User: The target is the KEOPS complex Pcc1-like subunit from Ignisphaera aggregans: MSYKDYQVEITLCYENEYEKLLLNIIEKSLKAEAINPINSTRAKIELTKIEKCLKIYEEADSLSHIRAITNSYLYLIYTIQKTIDTINNIKQH
The starting minibinder is: EIEELIRLIDKLLEELDENEDEDDYWYEIEFRMGGLRIRVRIRRFSNSSGSGSEEREIIVAEEEEE

Modelled complex:
């Protein structure tokens, strides 16, 4: 009997101080999201920090679950980036 | 835009699902979001031991955005 799992790995890397702040905030937010009930039963989420990169490893047994998890994380990352960018824009000029 | 990226990932996931053959196969995209370098790798496999990736397909949607 064989079945297939879906795997998504998101790797985010910083190259400067601004991005480091952004990534640190993203990491904390994702840790809180990882205990979210919607991805607890048929999914596996692991966060690993390597040098200047954060790796988000996702594994689920259905397309619907892996898609929902990935979309949720990408939207969260996007939202955080936009918020920090707005704050940084105010300080810059 | 984030929406275009999500649609691309959705499309790649559907293509992976349509291919019922052996899964030593993955898609990889790389882009920037607010300058942050982001890489997304998508693949499918049938056990946790994970056979090596014999061959892969890389689709680059957008390298950089202003």
């Amino acid at each position: 009997m064989s079945y297939k799992d879906y795997q998504v790995e998101i790797t985010l890397c910083y190259e400067n101080e601004y991005e480091k702040l952004l990534l640190n905030i993203i990491e904390k937010s994702l840790k809180a999201e990882a205990i979210n009930p919607i991805n607890s039963t048929r999914a596996k989420i692991e966060l690993t920090k390597i040098e200047k990169c954060l790796k988000i490893y996702e594994e689920a047994d259905s397309l619907s679950h892996i898609r929902a998890i990935t979309n949720s994380y990408l939207y969260l990352i996007y939202t955080i980036q936009k918020t920090i960018d707005t704050i940084n824009n105010i300080k810059q000029h | 835009e984030i929406e275009e990226l999500i649609r691309l990932i959705d499309k790649l996931l559907e293509e992976l699902d349509e291919n019922e053959d052996e899964d030593d196969y993955w898609y990889e995209i790389e882009f920037r979001m607010g300058g942050l370098r982001i890489r997304v790798r998508i693949r499918r496999f049938s056990n946790s031991s994970g056979s090596g990736s014999e061959e892969r397909e890389i689709i680059v949607a957008e390298e950089e955005e202003e």
Where do they meet?

Expert: The binder's first helix lies against the target's helical face, from L63 to Y78, while its second strand pairs with the target's backbone from Q7 to C13. All structures and outcomes here are computed predictions about the interface, not measurements.

User: Round 1 makes two binder substitutions, D21P and L36E. D21 has no steady contact; L36 packs against target L12, Y14, E19 and L22. Is the variant predicted to bind more poorly than the starting design?

Expert: Yes, more poorly, so the start remains the incumbent. E36 keeps L22 but approaches target E19, and binder R37 loses its backbone bond to target C13. Like-charge repulsion and lost hydrophobic packing probably contribute.

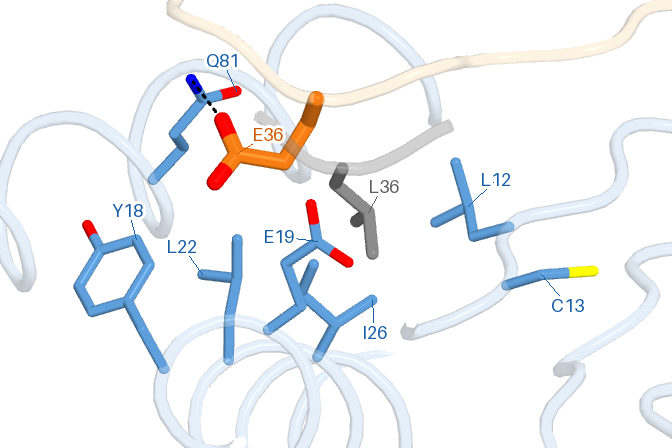
L36E near target L12, E19 and L22, with the old side chain gray, the new orange and target residues blue. Each close-up shows one of several predicted models, with close polar atoms joined by dashes; some don't hold up in repeat predictions, and the text doesn't count them.

User: Round 2 tries F31S and F45K. F31 makes no lasting contact; F45 bonds to target D5 backbone to backbone and rests on Q7. What would you anticipate?

Expert: A predicted improvement, and both substitutions carry forward. Their own contacts are unchanged and don't explain it. Elsewhere some packing goes, while binder I9, W26 and M33 gain contacts with target T70, Q7 and Q81, respectively.

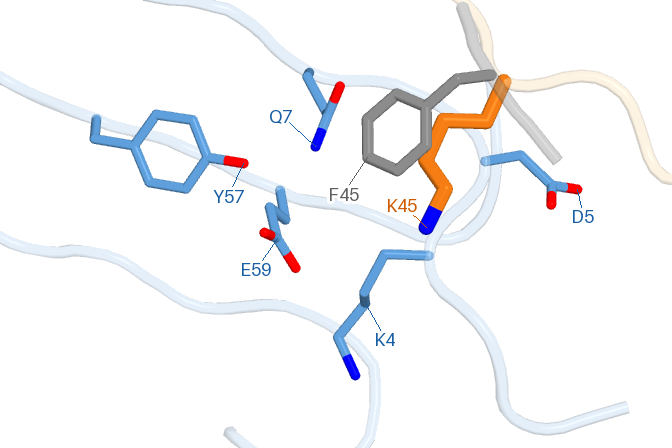
F45K beside target K4, D5 and Q7.

User: Round 3 tries E14D and K45V. E14 grazes target L63 and R67; K45 contacts target D5 and Q7. What happens to predicted affinity?

Expert: It holds about steady, so the incumbent stays. D14 forms a salt bridge with target R67, without evident benefit. V45 keeps lysine's contacts, suggesting that position needs no charge.

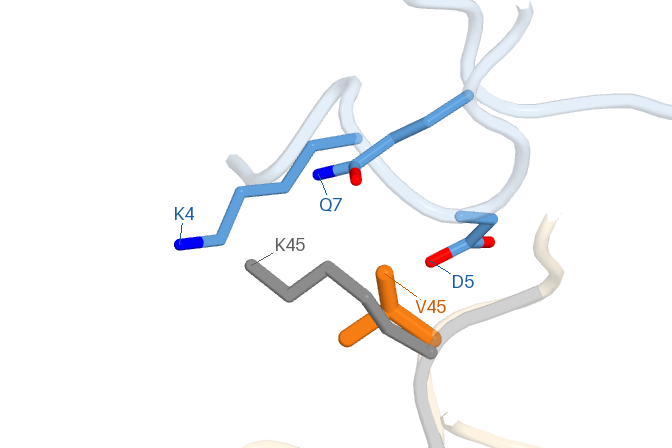
K45V beside target K4, D5 and Q7.

User: Round 4 introduces M33K and R43A. M33 packs against target I77 and Y78 and bonds to Q81; R43 hydrogen-bonds to target Q7 through backbone and side chain. Is binding predicted to drop?

Expert: Yes, sharply. K33 holds no steady contact, and A43 keeps only the backbone bond. Losing hydrophobic packing or the side-chain hydrogen bond could each be responsible.

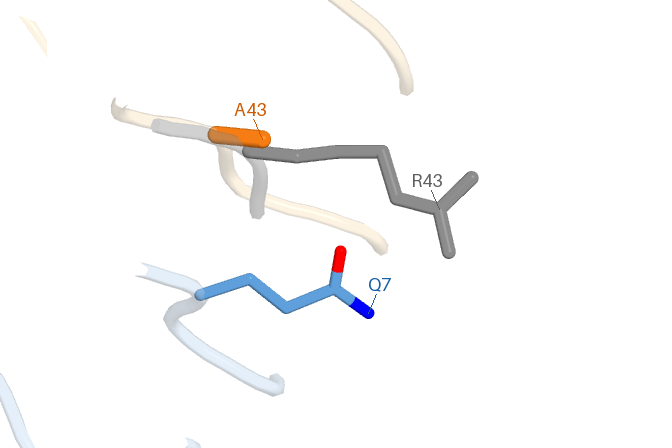
R43A opposite target Q7.

User: Round 5 pairs M33A with L36K. M33 sits on target I77 and Y78, and L36 on target L12, E19 and L23. How should it rank for predicted binding?

Expert: Far below the incumbent. A33 only brushes target Q81, and K36 shifts to target L22 and Q81. Alanine is probably too short, and lysine too polar, to replace the hydrophobic packing.

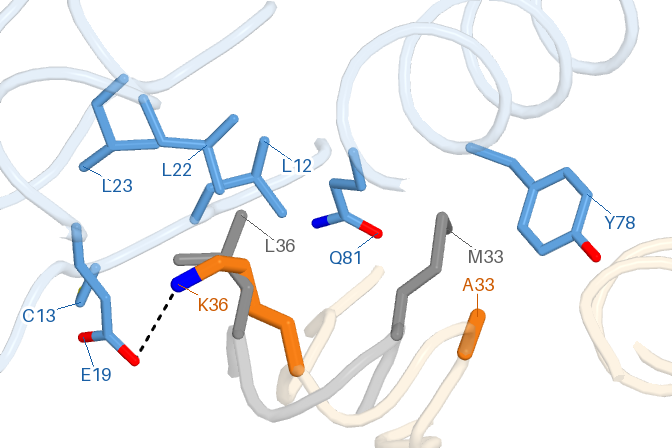
L36K and M33A among target L12, E19, L22, L23, Y78 and Q81.

User: Round 6 tries D10N and R43V. D10, in the helix, forms a salt bridge with target R67; R43 bonds to target Q7. Is that a predicted upgrade?

Expert: No, a downgrade. N10 still touches R67 but lacks the charge to pair with it, and V43 retains only its backbone bond. Either lost polar interaction may matter.

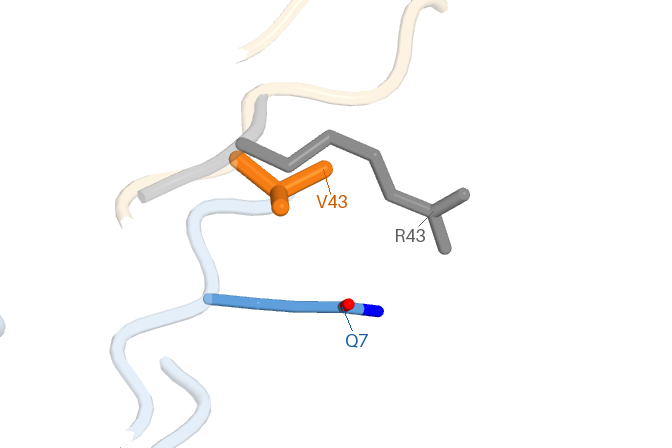
R43V opposite target Q7.

User: Round 7 brings R41M and K45Y. R41 has a backbone bond and salt bridge to target E9; K45 contacts target D5 and Q7. Is this a poorer binder in the prediction?

Expert: Yes, poorer. Both backbone bonds survive, but the salt bridge goes, Y45 leaves Q7, and binder R43 loses its side-chain bond there. The strand apparently needs more than backbone pairing.

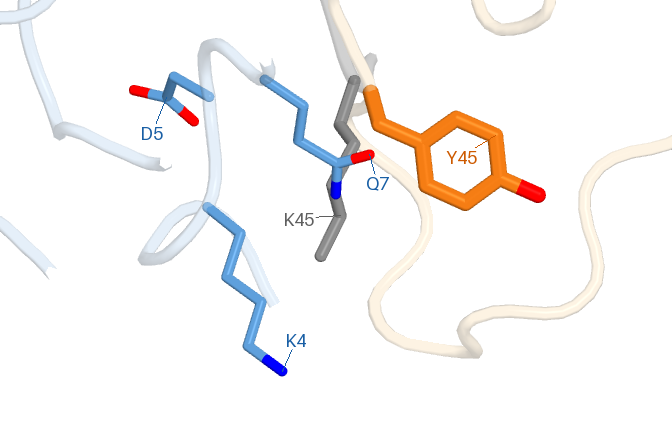
K45Y beside target K4, D5 and Q7.

User: Round 8 changes the same residues, which hold target E9, D5 and Q7, with R41Q and K45R. What do you expect for binding?

Expert: A predicted decline. Neutral Q41 cannot form the salt bridge, and R45 keeps its backbone bond but not its Q7 packing. Binder R43's side-chain bond goes again, so the losses at E9 and Q7 can't be separated.

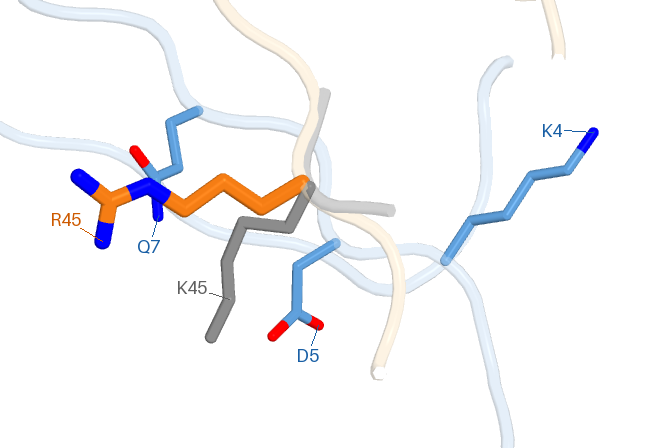
K45R beside target K4, D5 and Q7.

User: Round 9 tries E1W and R43L. E1 just brushes target Y78; R43 hydrogen-bonds to target Q7. What does that do to modelled affinity?

Expert: It falls steeply. W1 finds no steady partner. L43 lies against Q7 and keeps the backbone bond, but its packing seems a poor replacement for arginine's hydrogen bond.

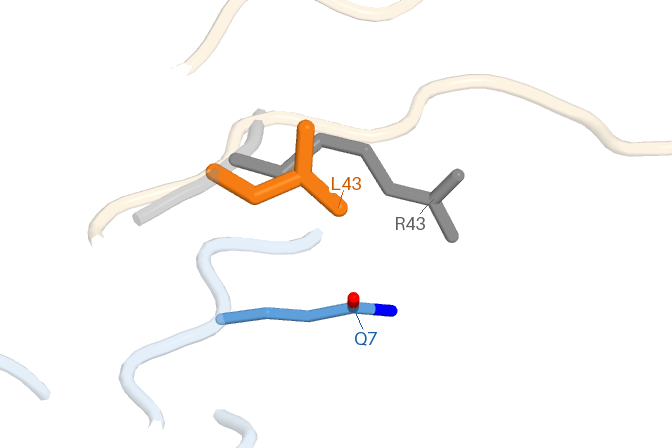
R43L opposite target Q7.

User: Round 10 introduces L13E and V40S. L13 nestles against target L63, I66 and R67; V40 lightly touches target V8, E9 and I10. Is binding predicted to fall?

Expert: Yes, by a lot. E13 gains a salt bridge with R67 but loses the packing, and binder I2 and I6 lose contacts too. S40 remains marginal. Swapping hydrophobic side chains for polar ones probably unsettles the helix's seating.

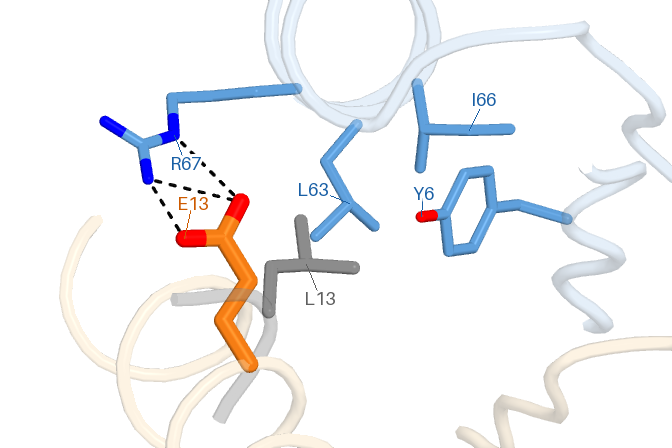
L13E near target L63, I66 and R67.

User: Round 11 tries D17N and I42V. D17 hydrogen-bonds to target Y6 and touches L63; I42 rests on target V8. Where does predicted binding rank?

Expert: About level with the incumbent, which stays. Both replacements keep those contacts, suggesting that neither the charge at 17 nor isoleucine's extra carbon is essential.

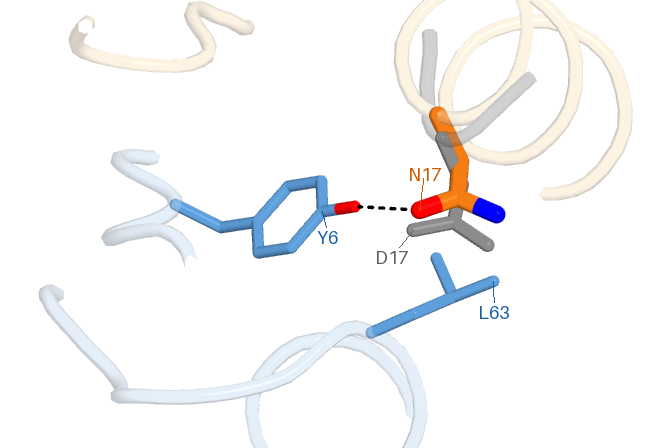
D17N beside target Y6 and L63.

User: Round 12 pairs E1I with I38V. E1 grazes target Y78; I38 packs against target L12. Is it an upgrade for predicted binding?

Expert: No, a step down. I1 has no steady contact, and V38 still reaches L12, though neighbouring binder L36 loses target L23. The smaller side chain may fill this hydrophobic patch less well.

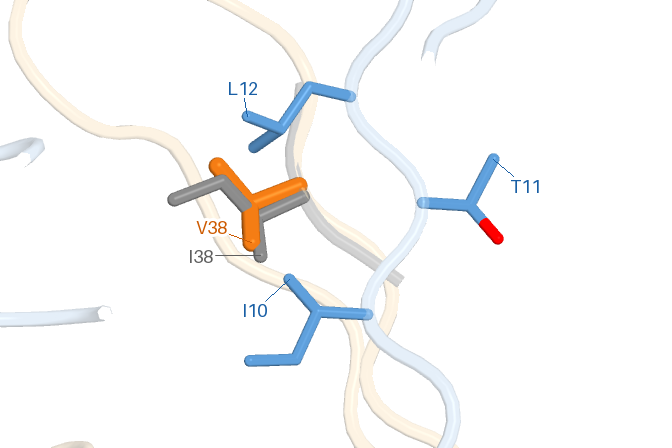
I38V opposite target I10, T11 and L12.

User: Round 13 tries R37Y and V40R. R37 pairs with target C13's backbone; V40 skims target V8, E9 and I10. Is the variant a poorer predicted binder?

Expert: Yes, far poorer. The complex cannot be placed reliably, so new contacts are unknown. A long, charged arginine at 40 might disrupt strand packing, but that is conjecture.

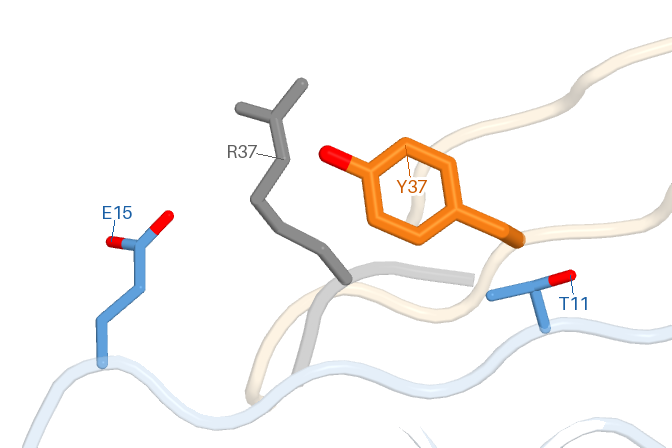
R37Y near target T11 and E15, with the variant laid onto the earlier design's pose.

User: Round 14 brings R41H and R44E. R41 forms its salt bridge with target E9; R44 lies on target Y6. What outcome would you expect?

Expert: Weaker predicted binding. E44 keeps Y6 and gains a salt bridge with target K4, while H41 loses the one with E9. Every replacement of R41 so far accompanies a decline, which suggests that charge pair matters.

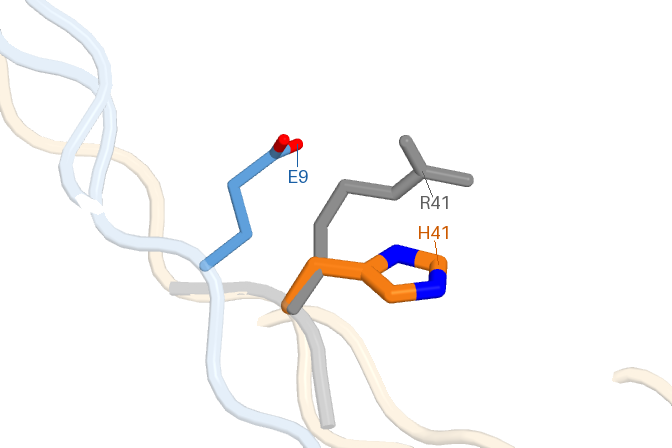
R41H opposite target E9.

User: Round 15 tries G34T and R43Y. Loop residue G34 bonds through its backbone to target Q81; R43 bonds to target Q7. How does computed affinity respond?

Expert: It drops greatly. T34 and Y43 lean on those partners, but the Q81 bond and the side-chain bond to Q7 vanish. Glycine's flexibility may suit the loop, and tyrosine, like the other replacements, fails to reproduce arginine's bond.

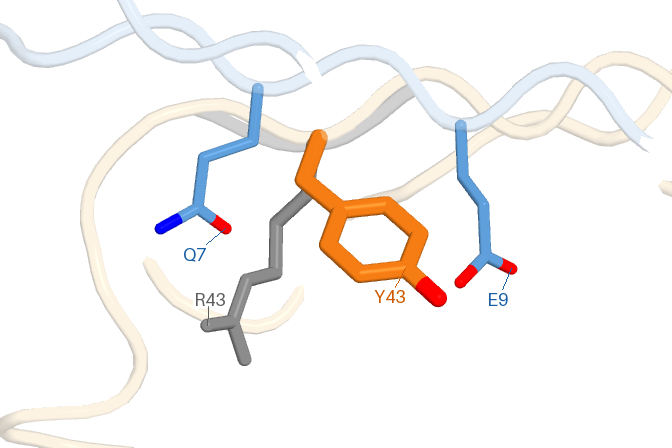
R43Y near target Q7 and E9.

User: Round 16 introduces E1S and D17S. E1 is at the fringe of target Y78; D17 bonds to target Y6 and touches L63. Is binding predicted to drop?

Expert: No, it is predicted to rise, making this the incumbent. S1 has no steady contact, S17 only grazes Y6 and L63, and the binder's backbone bonds to target Q81 disappear. These losses don't explain the gain, and neither substitution can be credited alone.

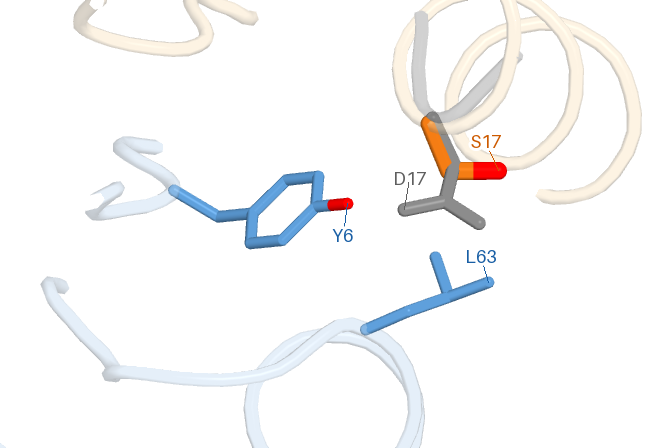
D17S beside target Y6 and L63.

User: Which design is best overall?

Expert: The one carrying E1S, D17S, F31S and F45K. It is predicted to bind far better than the start, with a confidently modelled interface.
Its sequence is: SIEELIRLIDKLLEELSENEDEDDYWYEIESRMGGLRIRVRIRRKSNSSGSGSEEREIIVAEEEEE

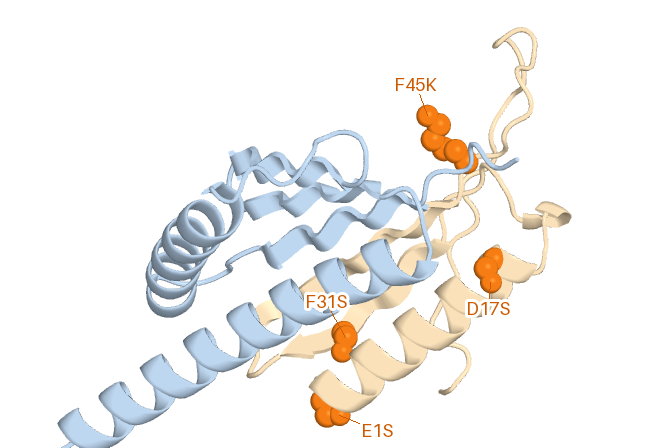
The final complex, with the target pale blue, the binder pale orange and side chains that differ from the start as orange spheres.

User: What does this target want from a binder?

Expert: The predictions favor a strand paired along the target's edge, with binder R41 meeting target E9 and binder R43 hydrogen-bonding to target Q7. They favor hydrophobic side chains at binder L13, against target L63 and I66; at M33, against target I77 and Y78; and at L36 and I38, against target L12. Binder I2, L5, I6 and I9 cover the target's helix, and acidic D10 complements target R67. Binder positions 17, 42 and 45 accept some variation.

Because substitutions come in pairs, each preference is an inference. Still, the predictions argue against charges at binder 13, 33 or 36, shrinking 33 or 38, making 40 polar, replacing G34, R41 or R43, and trading hydrophobic packing for a new salt bridge.